Mutating a minibinder against cytosine deaminase

The site on this fungal cytosine deaminase posed a problem of mixed chemistry. Its helices presented methionines, tyrosines and small residues alongside charged aspartates and arginines, so a binder had to cover nonpolar surface while compensating nearby charges for the water they lost.

Target sequence: MPFDDTKGLQIAIEEAITGRDEGGVPIGGCLVDEDGKVLGRGHNMRIQKGSATLHGEISTLENAGRLKGNVYKSCTMYTTLSPCDMCTGAIIMYGIKRVVMGENDTFVGGEDYLRQRGVEVINMDNQQCKDLMAQFIKEKPEEWNEDIGTE

Starting binder, 92 residues: MSFLEQAEDVEREVAGGDAEAVERANRRISRLAQQARRRGPLSPEENALYVVALLAIFQRWYVLQGGGTPEDLDVDLTPEELEIIARLRAEQ

All structures and binding outcomes here were predicted by computation, and none was measured. Each candidate was made from and compared with the template, the best design up to that point. Residues belong to the binder unless assigned to the target.

1. Arginine in place of Phe58 was predicted to impair binding severely. From helix 3, the phenylalanine had covered target Ile58, Gly89, Ala90, Met93 and Tyr94, whereas the candidate could not be placed reliably. This nonpolar patch probably offered nothing to offset a buried charge.

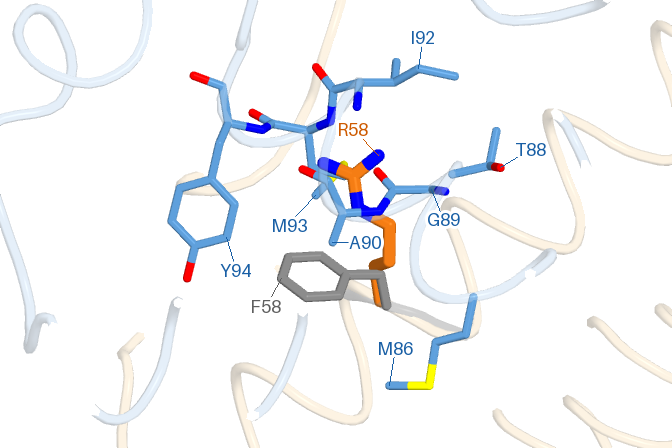
Arginine (orange) in place of Phe58 (gray), laid onto the earlier pose, with target residues including Gly89, Met93 and Tyr94 in blue. The close-ups each come from a single predicted structure, whose polar contacts are dashed; the text goes by what most predictions agree on, which may be fewer bonds.

2. Phenylalanine in place of Leu42 gave higher predicted affinity and entered the template. Neither side chain at this loop position touched the target consistently. Arg37 gained packing against target Gly109, but the contacts did not clearly explain the improvement.

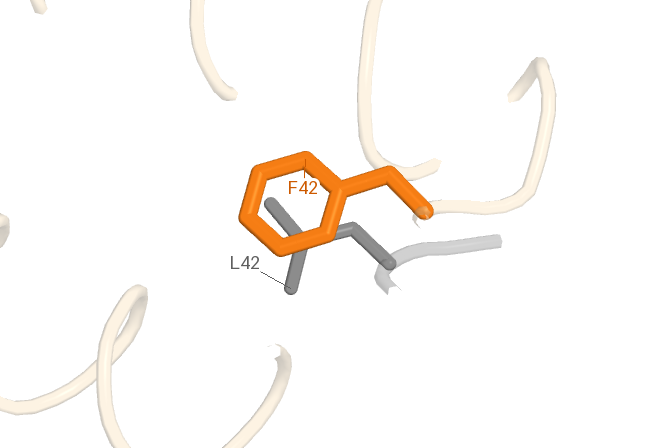
Phenylalanine in place of Leu42, with no target residue near enough to draw.

3. Proline in place of Phe58, with isoleucine in place of Leu73, was disfavored by the calculation. Ile73 preserved the loop's contacts with target Met93 and Tyr94, while Pro58 no longer reached target Ile58 or Tyr94. Lost ring surface and proline's strain on a helix were plausible causes, though neither mutation was tested alone.

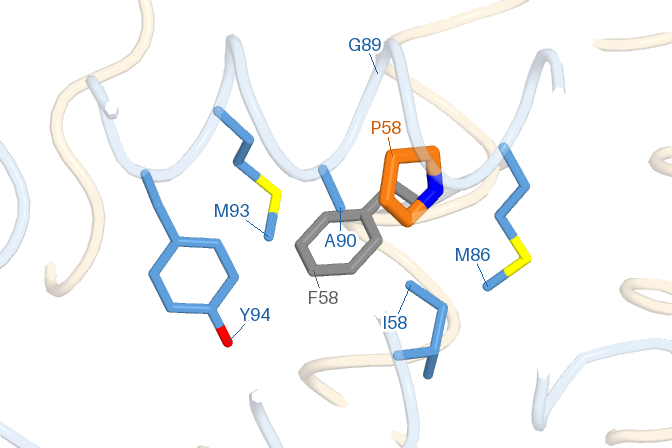
Proline in place of Phe58, beside target Ile58, Ala90, Met93 and Tyr94.

4. Valine in place of Leu54 and leucine in place of Gly67 had a positive predicted effect, and both were kept. In helix 3, the shorter Val54 stayed against target Asp85 and Gly89 but left target Thr88, while Leu55 gained contact with that glycine. Loop position 67, previously just grazing target Arg66, now hydrogen-bonded to it through the binder's backbone. Either adjustment could have helped.

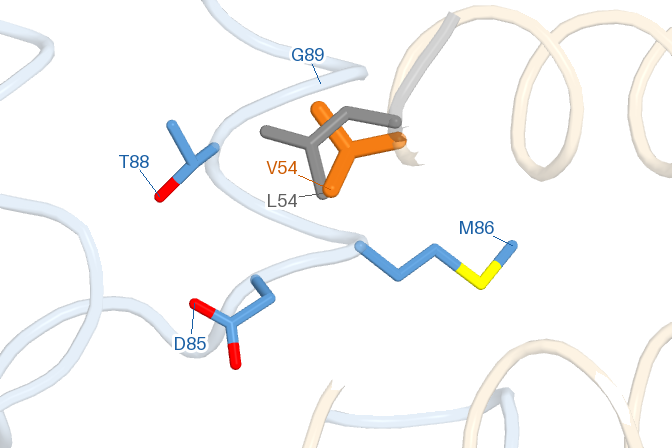
Valine in place of Leu54, near target Asp85, Thr88 and Gly89.

5. With tyrosine in place of Arg31 and asparagine in place of Trp61, predicted affinity was much lower. Position 31 in helix 2 remained marginal to the interface. In helix 3, Trp61 had covered target Ile58 and Met86, while Asn61 reached only target Thr53, suggesting that lost nonpolar coverage was costly.

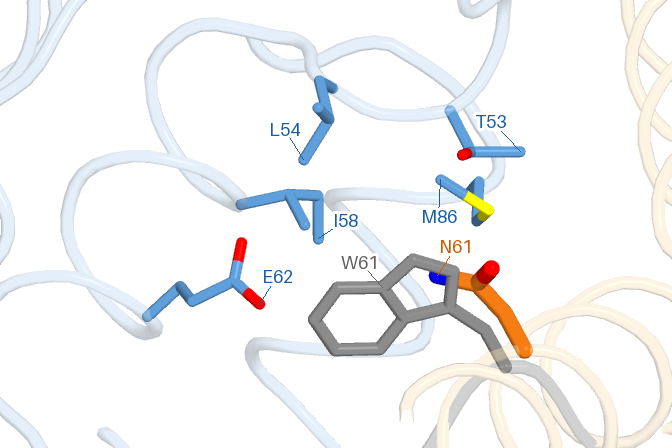
Asparagine in place of Trp61, near target Thr53, Ile58 and Met86.

6. Glycine in place of Val51 and tyrosine in place of Leu77 were predicted to improve binding and joined the template. Position 51 in helix 3 largely withdrew from target Tyr113, and loop position 77, formerly without stable contact, only brushed target Arg117. The benefit may have been indirect, since Ser30, Arg31 and Arg37 gained hydrogen bonds to the target's Asp85, Gly149 backbone and Val108 backbone, respectively.

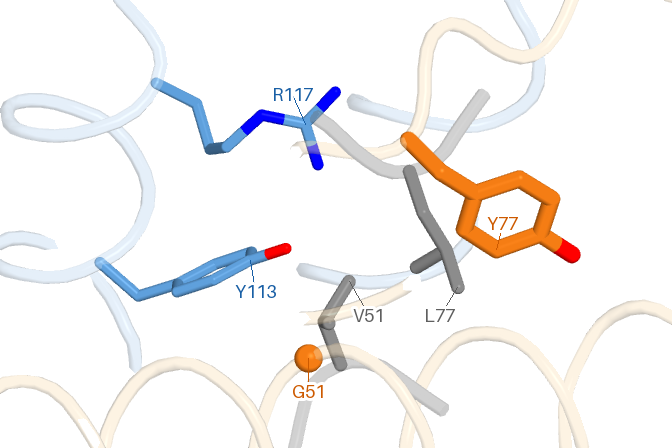
Glycine in place of Val51 and tyrosine in place of Leu77, with target Tyr113 and Arg117.

7. Lysine in place of Pro70 left predicted affinity about the same and was not kept. The loop proline had rested on target Met93, whereas lysine found no lasting partner, so that contact appeared dispensable.

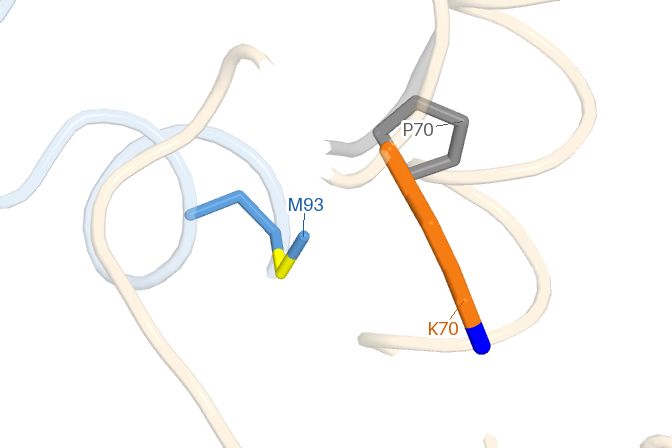
Lysine in place of Pro70, with target Met93.

8. Glutamine in place of Asn26, with asparagine in place of Trp61, had a negative predicted effect. Gln26 in helix 2 kept the packing against target Met86 and added a hydrogen bond to its backbone. Trp61 had hydrogen-bonded to target Thr53 and also covered target Ile58, Glu62 and Met86, a surface Asn61 scarcely reached. Both candidates lacking the indole had now fared poorly, pointing to a need for its breadth.

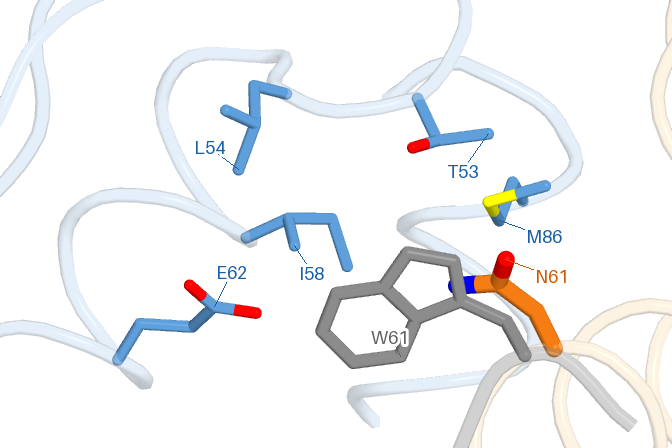
Asparagine in place of Trp61, beside target Thr53, Ile58, Glu62 and Met86.

9. Arginine in place of Glu81 was strongly disfavored by the calculation. The helix 4 glutamate had made a hydrogen bond to target Tyr113 and a salt bridge with target Arg117. The mutation removed both, and Thr78 also lost contact with that arginine. Exchanging attraction for repulsion between two positive charges likely explained the penalty.

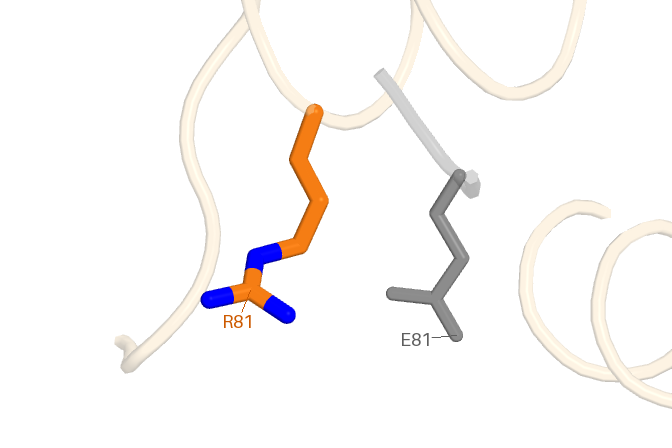
Arginine in place of Glu81, with the old binder laid onto the new pose and no target residue near enough to draw.

10. Tyrosine in place of Asn26 and methionine in place of Arg37 had a roughly neutral predicted effect, so the template stood. Tyr26 extended its packing from target Met86 to target Asp85, and Arg27 gained a salt bridge with target Glu146. Met37 in helix 2 lay against target Val108, giving up arginine's backbone partners and its salt bridge with target Asp85. Gains and losses may have cancelled.

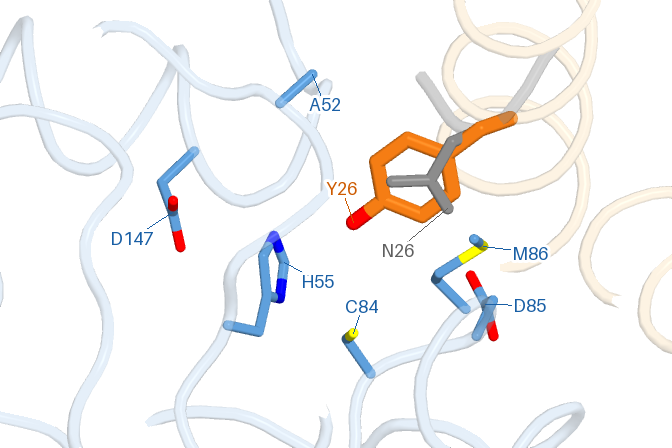
Tyrosine in place of Asn26, near target Asp85, Met86 and Asp147.

11. Arginine in place of Tyr50, glutamate in place of Leu67 and glutamine in place of Glu81 lowered predicted affinity sharply. Arg50 in helix 3 lost the ring's packing against target Gly110 and Tyr113 and paired with target Asp85, which Ser30 and Arg37 ceased to engage. Glu67 paired with target Arg66 but approached the like charge of target Glu62, and Gln81 lost the bridge to target Arg117. The new ion pairs apparently could not repay these costs.

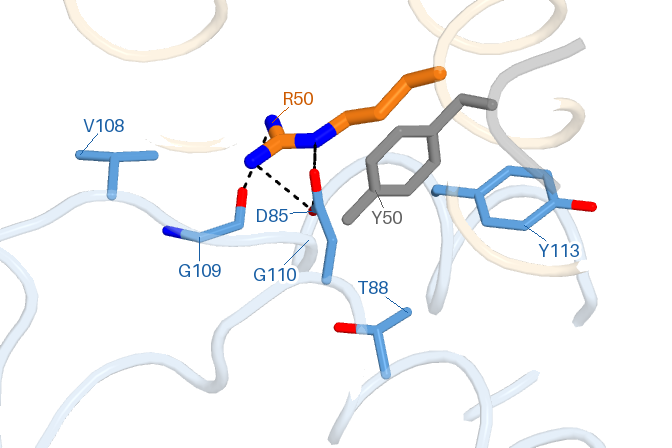
Arginine in place of Tyr50, near target Asp85, Gly109, Gly110 and Tyr113.

12. Tyrosine in place of Asn26, leucine in place of Asn47 and leucine in place of Ile57 were favored by the calculation and carried forward. Tyr26 stayed on target Met86 and added a hydrogen bond to the backbone of target Asp147. In helix 3, Leu47 traded a hydrogen bond to target Gln116 for packing across target Asp112, Tyr113 and Gln116, while position 57 remained on target Met86. Arg37 now paired with target Asp112. Broader packing plausibly outweighed hydrogen bonds lost along helix 2, though no single mutation could be credited.

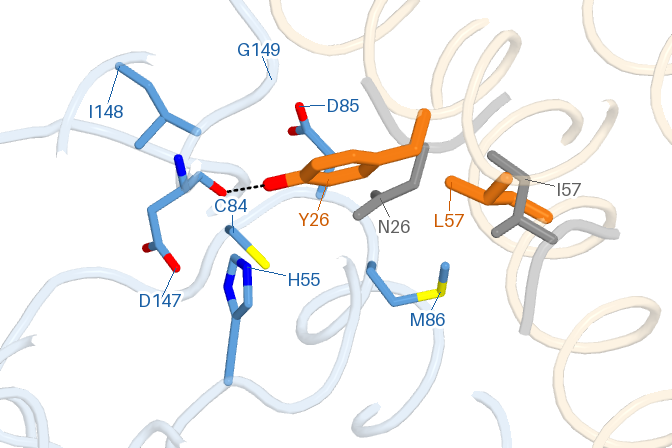
Tyrosine in place of Asn26 and leucine in place of Ile57, near target Met86 and Asp147.

13. Lysine in place of Arg37 and phenylalanine in place of Leu57 were predicted to impair binding greatly. Lys37 kept the hydrogen bond to the target Gly109 backbone but switched its salt bridge from target Asp112 to target Asp85. Phe57 still met target Met86, yet Val54 lost target Gly89 and Tyr113. The shorter cation or the bulkier ring may have disturbed how helix 3 sat.

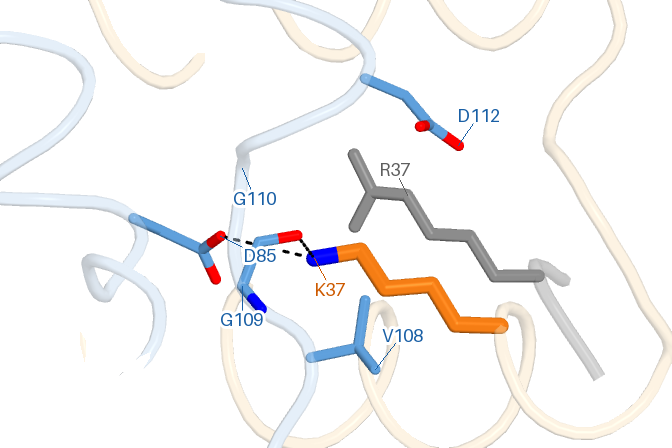
Lysine in place of Arg37, near target Asp85, Gly109 and Asp112.

14. Histidine in place of Arg27 made little difference to predicted affinity and was not adopted. The helix 2 arginine had only skimmed target Glu146 and Gly149. Histidine settled against that glycine and Tyr26 reached target His55, but these added contacts brought no evident benefit.

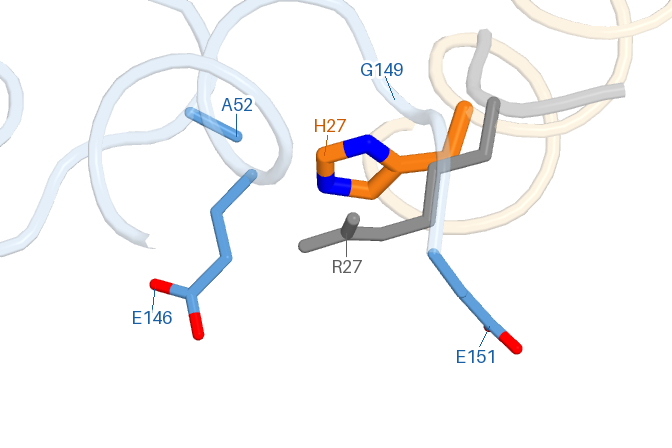
Histidine in place of Arg27, near target Glu146 and Gly149.

15. For alanine in place of Gly51 with arginine in place of Leu73, the predicted effect was strongly negative. Ala51 regained contact with target Tyr113 as Val54 lost it, and Arg37 and Leu47 left target Asp112. Arg73 retained target Tyr94 but not target Met93. Crowding by the added methyl, or a charge beside the nonpolar patch, could have been responsible.

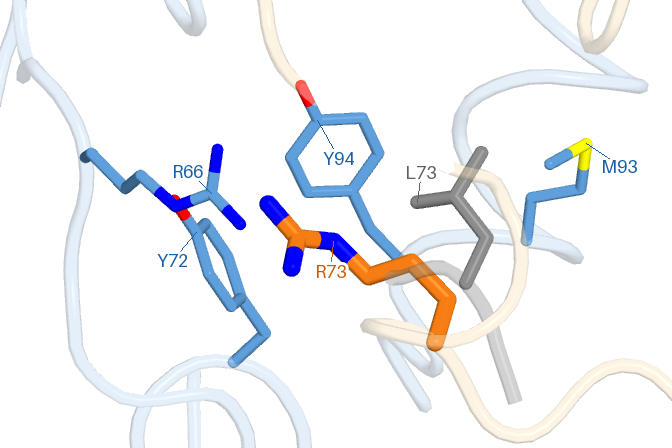
Arginine in place of Leu73, near target Arg66, Met93 and Tyr94.

16. Glutamate in place of Arg37 and arginine in place of Leu47 gave much lower predicted affinity. Glu37 lost the hydrogen bond to target Gly109 and set a negative charge beside target Asp112, its position's former salt-bridge partner. Arg47 kept target Tyr113 and Gln116 but left that aspartate. Repulsion probably contributed, although the mutations were not separated.

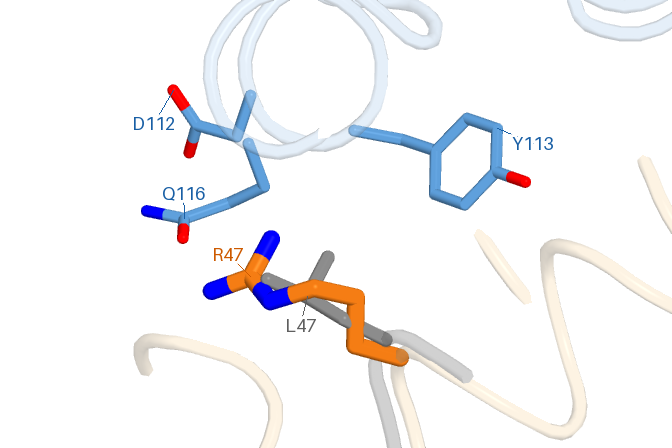
Arginine in place of Leu47, with target Asp112, Tyr113 and Gln116.

Candidate 12 was the best overall, with a confidently modelled interface and much higher predicted affinity than the starting binder. Its accumulated mutations had introduced Tyr26, Phe42, Leu47, Gly51, Val54, Leu57, Leu67 and Tyr77.

Final sequence: MSFLEQAEDVEREVAGGDAEAVERAYRRISRLAQQARRRGPFSPEELALYGVAVLALFQRWYVLQGLGTPEDLDVDYTPEELEIIARLRAEQ

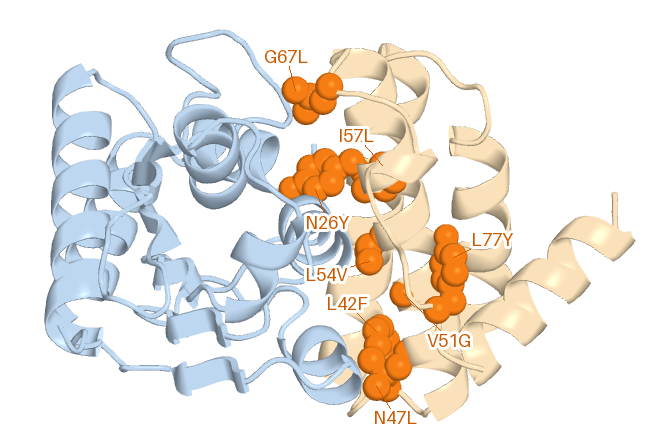
The final complex, with the target pale blue, the binder pale orange and side chains differing from the start as orange spheres.

Against this target, the predictions favored a broad nonpolar center: Phe58 over the target helix from Met86 to Tyr94, Trp61 across target Thr53, Ile58 and Met86, and Leu73 against target Met93 and Tyr94. Around it they favored, within combined mutations, compact residues at 51 and 54, leucines at 47 and 57, and tyrosine at 26. The preferred polar arrangement kept Tyr50 hydrogen-bonded to target Asp85, Glu81 paired with target Arg117, and Arg37 near target Asp112, although methionine at 37 was tolerated in one pairing.

The clearest things to avoid, each isolated by a single mutation, were positive charges at 58 and 81. Combined mutations also argued against shrinking Trp61, charging position 73 or placing an acid at 37. Extra salt bridges and hydrogen bonds did not reliably raise predicted affinity when established contacts were lost alongside them.